# Designing a minibinder for the MutT surface

How does a small protein hold on to a surface crowded with charges? The target here is the 8-oxo-dGTP pyrophosphatase MutT, a NUDIX enzyme from Alphaproteobacteria. Its site mixes glutamates, arginines and lysines with a few exposed aromatic rings. Water solvates charged groups well, so a binder must compensate for the water it displaces.

Target sequence: MKQRKQVGAIAYQDDPAVGLRILLVTSRETGRWVIPKGWPMKAKRPHQAAEQEAFEEAGIEGRIAKKATGCYHYPKRLRSGEVIACRVKVFAMTVDRLAGTWPEALERRREWFTPEEAANAVQEPELAELLRSLQRLIETPKAS

Starting minibinder, 63 residues: QDFIDFLFDDEDLSIDQIIFKILLHLYKIYAQLYREKKGNLSDSDYEIFQFLKKLVNLYEDDD

Predicted starting complex, target first:
Amino acid sequence: MKQRKQVGAIAYQDDPAVGLRILLVTSRETGRWVIPKGWPMKAKRPHQAAEQEAFEEAGIEGRIAKKATGCYHYPKRLRSGEVIACRVKVFAMTVDRLAGTWPEALERRREWFTPEEAANAVQEPELAELLRSLQRLIETPKAS
Amino acid sequence: QDFIDFLFDDEDLSIDQIIFKILLHLYKIYAQLYREKKGNLSDSDYEIFQFLKKLVNLYEDDD
């Protein structure tokens, strides 16, 4: 099966009261919790495309890491009914602020989760593992 | 010209795939304008922007 490539952002903030928090968004059709993600852009590096998706889908403004934190896979259903395999390259992104108006505000909700809550909220096991491991991953960058 | 190169980069595209690439490209232009204007689009630009969002969604289920 041909694999299609996407990029995504795990947006996080270190809250003094509760520790690390992760921002998730709802999918447009079924309202399930996901990270902001989308297709790569030829004119942009993968981390830059992920930053743009984070703003478009969730109104996130912040700083995105150049190096991927990991990846996950999910089956994507197209409107035609075709199911394709998608591999999402994931970048960690610190949140500086949340915009009050953003491109997809009418279509999506956004909410803060602890890493464990976020991992329990998403459907993809590989993404859940990345979310649970986020603190370790941002504190101990992979050699690359 | 970069847009034209983008469209024909995958020479075996179906008509529907070409239409989707065009719609997605237009949506991203309007999404960037929306960001630059901090949401303050003219009424006509806002209508086009909302329409493009709906069209992209018709070609791709975001679930």
């Amino acid at each position: 099966m041909k694999q299609r490539k996407q990029v995504g952002a795990i947006a996080y903030q270190d809250d003094p009261a509760v520790g690390l928090r992760i921002l998730l968004v709802t999918s447009r059709e079924t309202g399930r919790w996901v990270i902001p993600k989308g297709w790569p852009m030829k004119a942009k590096r993968p981390h830059q495309a992920a930053e743009q998706e984070a703003f478009e889908e969730a109104g996130i403004e912040g700083r995105i890491a150049k190096k991927a934190t990991g990846c996950y896979h999910y089956p994507k259903r197209l409107r035609s009914g075709e199911v394709i395999a998608c591999r999402v390259k994931v970048f960690a992104m610190t949140v500086d602020r949340l915009a009050g108006t953003w491109p997809e505000a009418l279509e999506r909700r956004r909410e803060w989760f602890t890493p464990e809550e976020a991992a329990n909220a998403v459907q993809e096991p590989e993404l859940a593992e990345l979310l649970r491991s986020l603190q370790r991953l941002i504190e101990t960058p992979k050699a690359s | 010209q970069d847009f034209i190169d983008f469209l024909f980069d995958d020479e075996d595209l179906s008509i529907d795939q070409i239409i989707f690439k065009i719609l997605l490209h237009l949506y991203k232009i309007y999404a960037q304008l929306y960001r630059e204007k901090k949401g303050n689009l003219s009424d006509s630009d806002y209508e086009i922007f909302q329409f493009l969002k709906k069209l992209v969604n018709l070609y791709e289920d975001d679930d």

All structures and binding effects described here are computed predictions, not measurements. Each design is made from the best one so far, called the reference, and is compared with it. Substitutions are always in the binder.

## The target's aromatic patches and their borders

Does the Phe20→Tyr design bind the target more tightly than the reference, for now the starting sequence?

Prediction: No, less tightly. The binder's Phe20, in helix 2, rests against the target's Trp39. Tyrosine adds only a hydroxyl, yet the model no longer places the binder with confidence. A polar tip may be unwelcome in this ring contact.

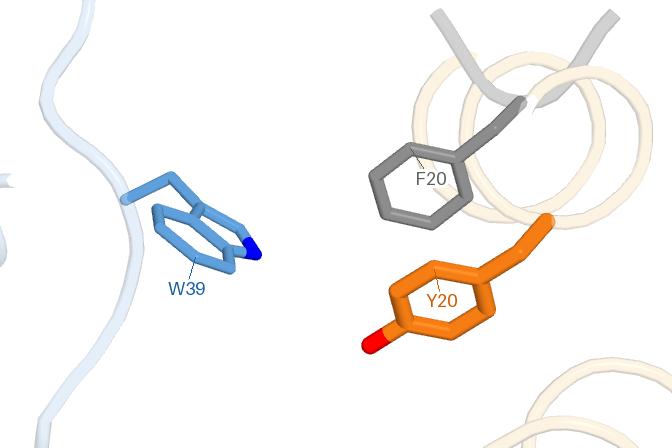
Phe20→Tyr beside the target's Trp39, with the old side chain gray, the new one orange and target residues blue. Throughout, dashed lines are the polar contacts of just the one model drawn; the text follows the consensus of the predictions, so the two can differ.

In a word or two, what does Gln50→Glu do to binding?

Prediction: Steep decline. The binder's Gln50, in helix 3, only grazes the target's Leu106 and Glu107, but glutamate leaves no reliable binding pose. Repulsion from Glu107 is a plausible cause.

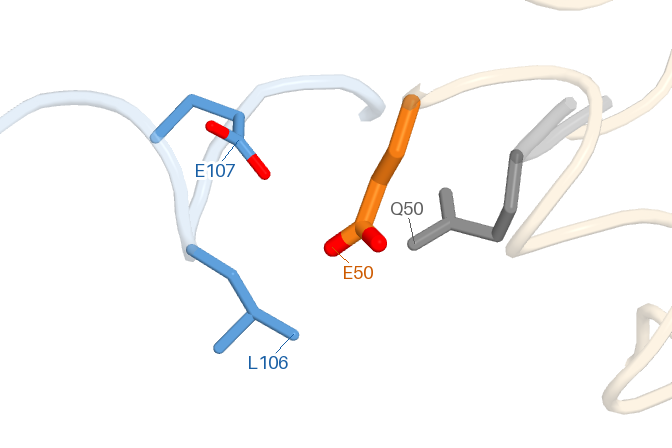
Gln50→Glu with the target's Leu106 and Glu107.

Is it true that a design combining Phe6→Trp, Leu24→His and Arg35→Lys outperforms the reference?

Prediction: No, it underperforms. In helix 1, Trp6 lies against the target's Lys42 as phenylalanine did. In helix 2, His24 presses on the target's Trp39, which leucine only brushed, while Lys35 keeps arginine's contact with the target's Phe55 but loses its salt bridge to Glu51. The binder's Asp9 also lets go of Lys42. This design alone cannot assign the blame.

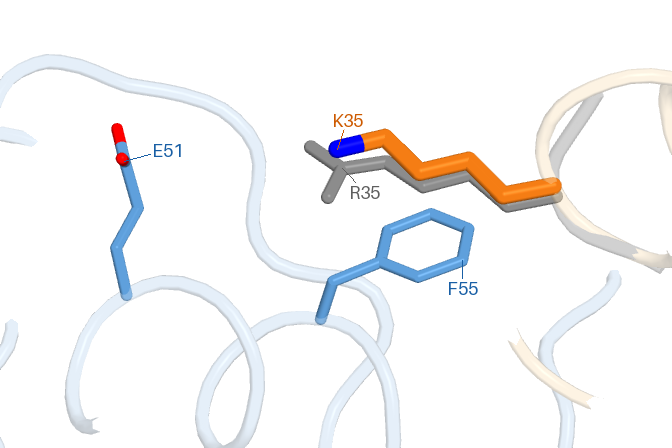
Arg35→Lys with the target's Glu51 and Phe55.

Does Tyr34→Leu give tighter binding than the reference?

Prediction: No, about as tight. Leucine covers the target's Trp102 and Pro103 from helix 2, as tyrosine does, although a few distant contacts lapse. A nonpolar surface seems sufficient here, with or without a ring. The reference keeps tyrosine.

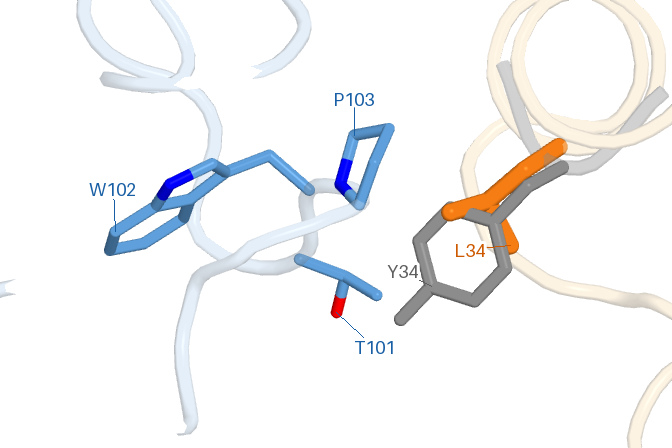
Tyr34→Leu with the target's Thr101, Trp102 and Pro103.

How would you sum up the effect of Tyr34→Met, Gln50→Arg and Asp63→Asn together?

Prediction: Steep decline. No dependable pose emerges, so only the old contacts can guide us. The binder's terminal Asp63 forms a salt bridge with the target's Arg32 and hydrogen bonds with Ser27 and Thr30, and asparagine removes its side-chain charge. The binder's contact with Trp102 and Pro103 is also altered, as is position 50, already sensitive to glutamate. Any of these could contribute.

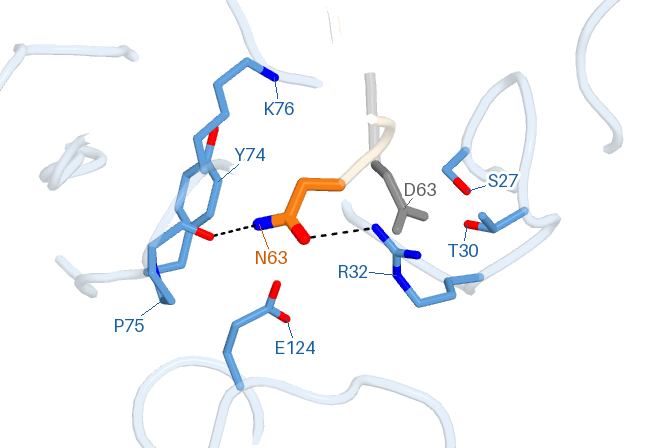
Asp63→Asn among target residues including Ser27, Thr30 and Arg32.

## Around the target's Arg28 and Trp39

Would you say that Phe6→Trp, Gln17→Asn and Asn57→Val together outperform the reference?

Prediction: Yes, they outperform it, and all three are carried forward. In helix 3, the binder's Asn57 hydrogen-bonds to the target's Arg28 and Glu29. Valine gives up those bonds but still nestles against Arg28, whose hydrocarbon stem may suit a nonpolar neighbor. Trp6 stays on the target's Lys42. In helix 2, Asn17 skims the target's Arg4 where glutamine had no steady partner, and the binder's Asp12 gains a salt bridge to that arginine. The credit belongs to the set.

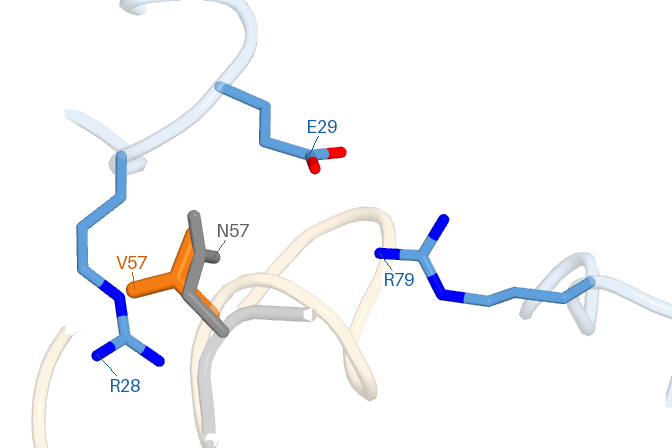
Asn57→Val with the target's Arg28, Glu29 and Arg79.

Does Glu60→Leu bind more tightly than this new reference?

Prediction: No, less tightly. The binder's Glu60, at the end of helix 3, hydrogen-bonds to the target's Trp39 and leans on Lys76. Leucine merely brushes Trp39, and the backbone of the binder's Leu58 loses its hydrogen bond to the target's Arg79. A branched, greasy side chain probably fits these polar surroundings poorly.

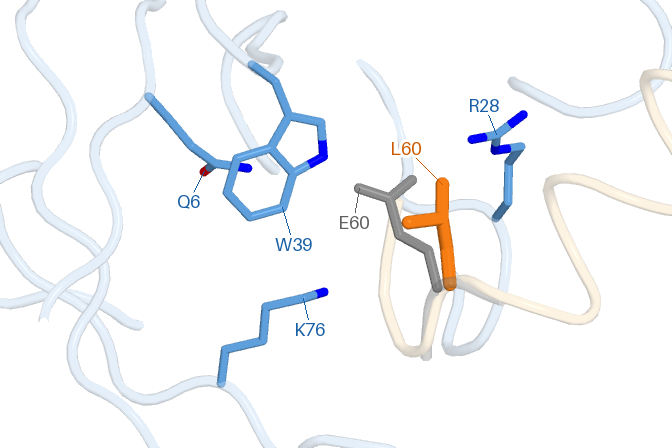
Glu60→Leu with the target's Gln6, Arg28, Trp39 and Lys76.

What is the binding consequence of Phe20→Trp?

Prediction: Decline. The larger ring still meets the target's Trp39, so the contacts do not explain the loss. Both tyrosine and tryptophan add size and a polar group to phenylalanine, and either feature might be the trouble.

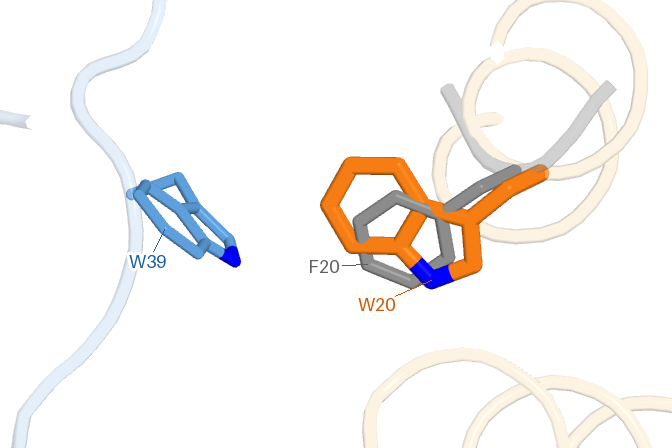
Phe20→Trp beside the target's Trp39.

Is it fair to say that Asp61→Gly outperforms the reference?

Prediction: Yes, it outperforms it and becomes the reference. Asp61, in the binder's tail, holds a negative charge close to the target's Glu29. Glycine makes only light contact with Glu29, Arg77, Leu78 and Arg79. Relief from repulsion could explain the gain, but the binder's Asp62 now approaches Glu29 instead, so glycine's backbone freedom may matter as well.

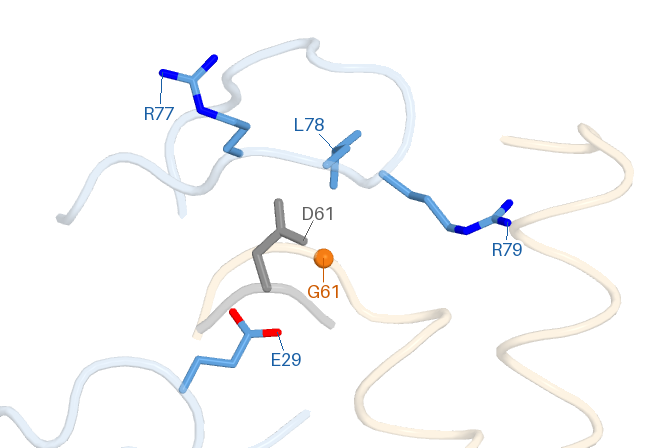
Asp61→Gly with the target's Glu29, Arg77, Leu78 and Arg79.

## Helices 2 and 3 along the target's glutamates

Does a design with Lys28→Met, Tyr34→Pro and Lys53→His bind more tightly than the reference?

Prediction: No, far less tightly. The model finds no convincing placement. In the reference, the binder's Lys28 pairs with the target's Glu53 and Glu56, while Lys53 pairs with Glu107 and hydrogen-bonds to the backbone of Pro103. Methionine is uncharged and histidine mostly so. Proline, lacking a backbone NH, may also distort helix 2 where it meets the target's Trp102. These possible costs cannot be separated.

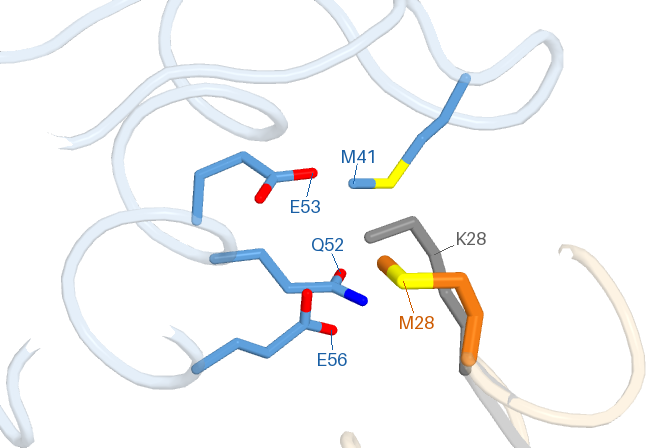
Lys28→Met, with the variant laid onto the earlier design's pose, near the target's Met41, Gln52, Glu53 and Glu56.

What verdict describes the effect of Lys38→Leu on binding?

Prediction: None. In the loop after helix 2, either side chain makes only glancing contact with the target's Thr101. The binder's Arg35 picks up a salt bridge to the target's Glu61 without evident benefit. Position 38 seems too peripheral to matter much, and lysine stays.

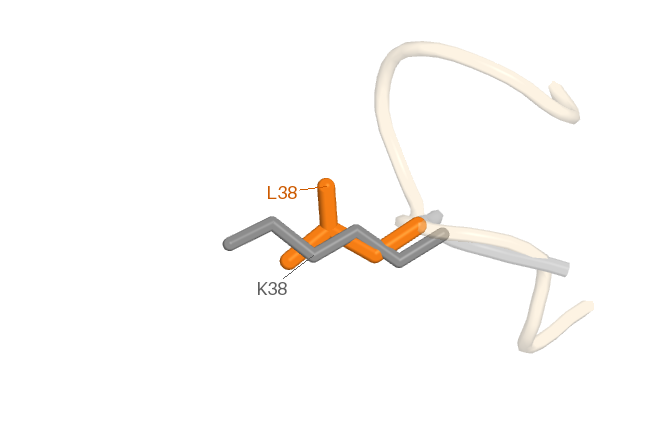
Lys38→Leu, with no target residue close enough to be drawn.

Is it true that Asp16→Asn, Lys53→Thr and Leu58→Tyr together outperform the reference?

Prediction: No, they underperform by a wide margin. At the binder's position 16, in helix 2, asparagine loses the salt bridge to the target's Arg79. The short Thr53 hardly reaches the target's Glu107, giving up both that salt bridge and the hydrogen bond to Pro103. Tyr58 lies more fully against Arg79 than leucine did, and new salt bridges appear elsewhere, but these do not compensate. The lost charge pairs are likely culprits, though neither is tested alone.

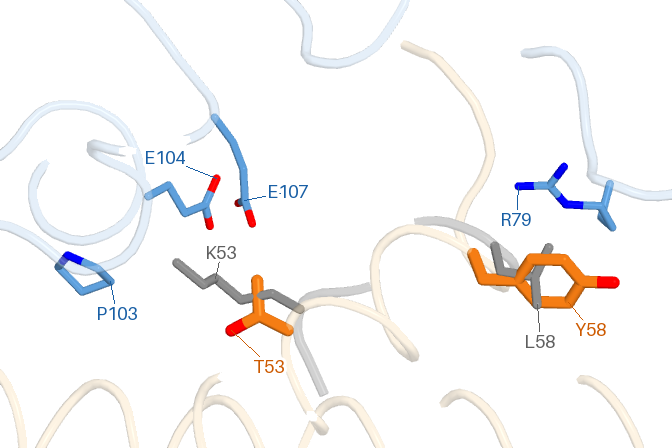
Lys53→Thr and Leu58→Tyr with the target's Arg79, Pro103, Glu104 and Glu107.

Does Arg35→Lys, on its own, bind more tightly than the reference?

Prediction: No, about as tightly, and arginine stays. Both side chains lie against the target's Phe55, presumably using their long hydrocarbon stems. Look back at the design with Phe6→Trp, Leu24→His and Arg35→Lys: two of those substitutions have now been tolerated. Suspicion falls on histidine next to the target's Trp39, although the surrounding sequences differ.

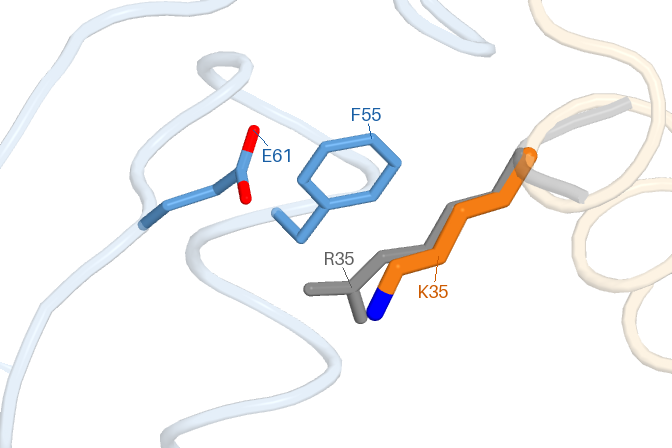
Arg35→Lys with the target's Phe55 and Glu61.

## The binder's tail, loops and helix ends

What does Glu60→Gly do to binding?

Prediction: Improvement. In the current reference, the binder's Glu60 forms salt bridges with the target's Arg28 and Lys76 and a hydrogen bond with Trp39. Glycine surrenders these and hydrogen-bonds to Lys76 through its backbone. Meanwhile the binder's Asp62 gains hydrogen bonds to the target's Ser27 and the backbone of Arg28, and Asp16 settles against Arg79.

Leucine also removed this charge and was predicted to weaken binding, so charge removal is an unlikely explanation by itself. Glycine probably gives the tail room and flexibility that leucine cannot. Gly60 is carried forward.

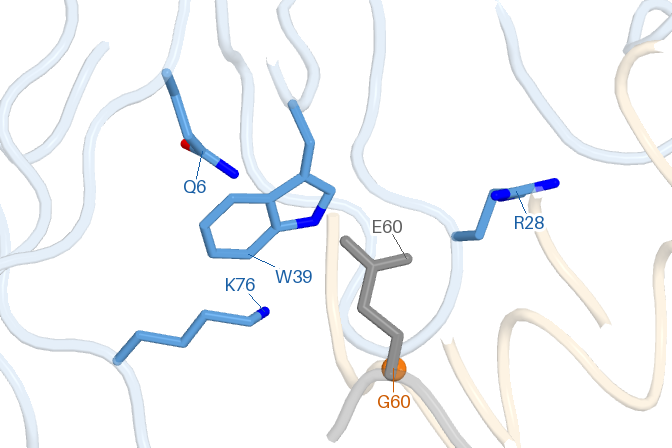
Glu60→Gly with the target's Gln6, Arg28, Trp39 and Lys76.

Would you say that Asp62→Glu outperforms this reference?

Prediction: No, it underperforms. The binder's Asp62 hydrogen-bonds to the target's Ser27 and Thr30 and to the backbone of Arg28, Glu29 and Thr30. Glutamate loses that network, gains a backbone hydrogen bond with the target's Arg77 and remains near the like charge of Glu29. One extra methylene apparently carries the carboxylate out of position.

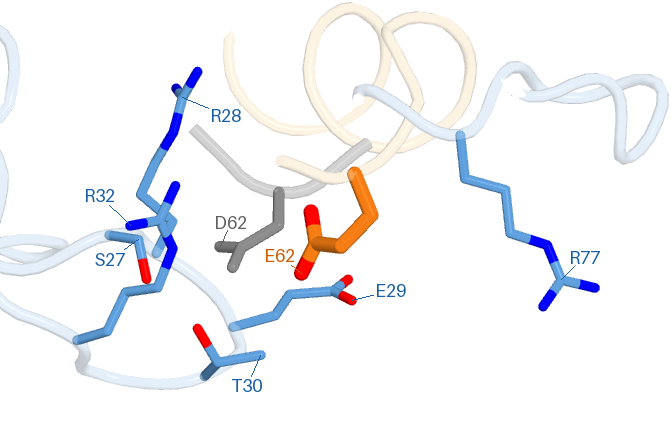
Asp62→Glu with the target's Ser27, Arg28, Glu29, Thr30, Arg32 and Arg77.

Does combining Asp10→Glu, Gln50→Arg and Tyr59→Asn give tighter binding than the reference?

Prediction: No, much weaker binding, with no trustworthy pose. In the reference, the binder's loop residue Asp10 pairs with the target's Arg4, and Tyr59 in helix 3 rests on Arg79. These substitutions lengthen the acid and remove the ring. Every design with a charge at the binder's position 50, of either sign, has lost its pose, so repulsion from the target's Glu107 may not be the whole story. Arginine, however, has only appeared alongside other substitutions.

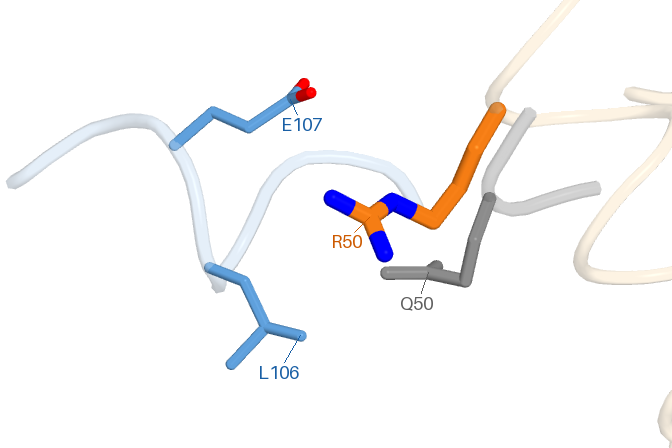
Gln50→Arg with the target's Leu106 and Glu107.

What is the binding consequence of Arg35→Lys now that the reference carries Gly60?

Prediction: Essentially none. Lysine again preserves the contact with the target's Phe55. The binder's distant Asp62 trades some contacts along the target's Ser27–Glu29 stretch, to no clear net effect. The reference keeps arginine.

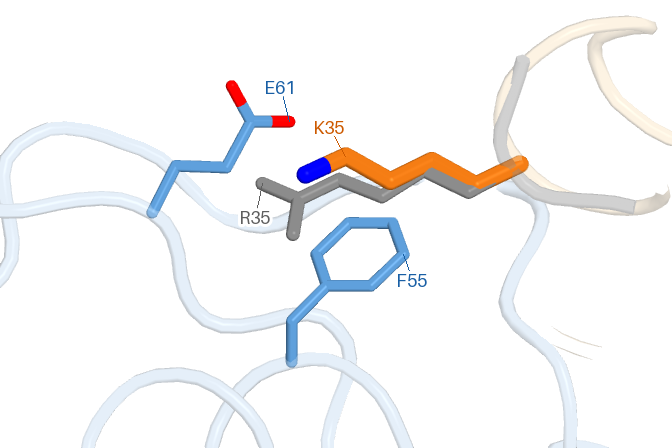
Arg35→Lys beside the target's Phe55 and Glu61.

## The whole interface

The best design overall carries Phe6→Trp, Gln17→Asn, Asn57→Val, Glu60→Gly and Asp61→Gly. It is predicted to bind far better than the starting design, with a confidently modelled interface.

Final sequence: QDFIDWLFDDEDLSIDNIIFKILLHLYKIYAQLYREKKGNLSDSDYEIFQFLKKLVVLYGGDD

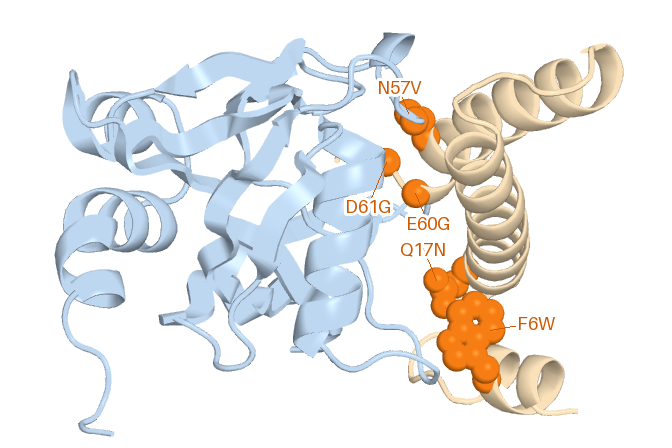
The final complex, with the target pale blue, the binder pale orange and the side chains that differ from the start as orange spheres.

What, then, does this target want? The predictions favor nonpolar cover for its exposed rings. The binder's Phe20 suits the target's Trp39 better than tyrosine or tryptophan does. Tyrosine or leucine at binder position 34 serves Trp102 and Pro103, and arginine or lysine at 35 serves Phe55. Trp6 and Val57, resting on the target's Lys42 and Arg28, are favored only as part of a set with Asn17.

The models also favor matched charges: the binder's Lys28 and Lys53 against the target's Glu53, Glu56 and Glu107, and its Asp10, Asp16 and Asp63 against Arg4, Arg79, Arg28 and Arg108. This evidence comes from contacts and combined substitutions, so each pair's worth is uncertain.

At the binder's C-terminal end, the predictions favor glycines at 60 and 61, followed by a short aspartate at 62 that hydrogen-bonds to the target's Ser27–Thr30 stretch. They argue against leucine at 60, glutamate at 62 or 50 and, more tentatively, arginine at 50, histidine at 24 and proline within helix 2.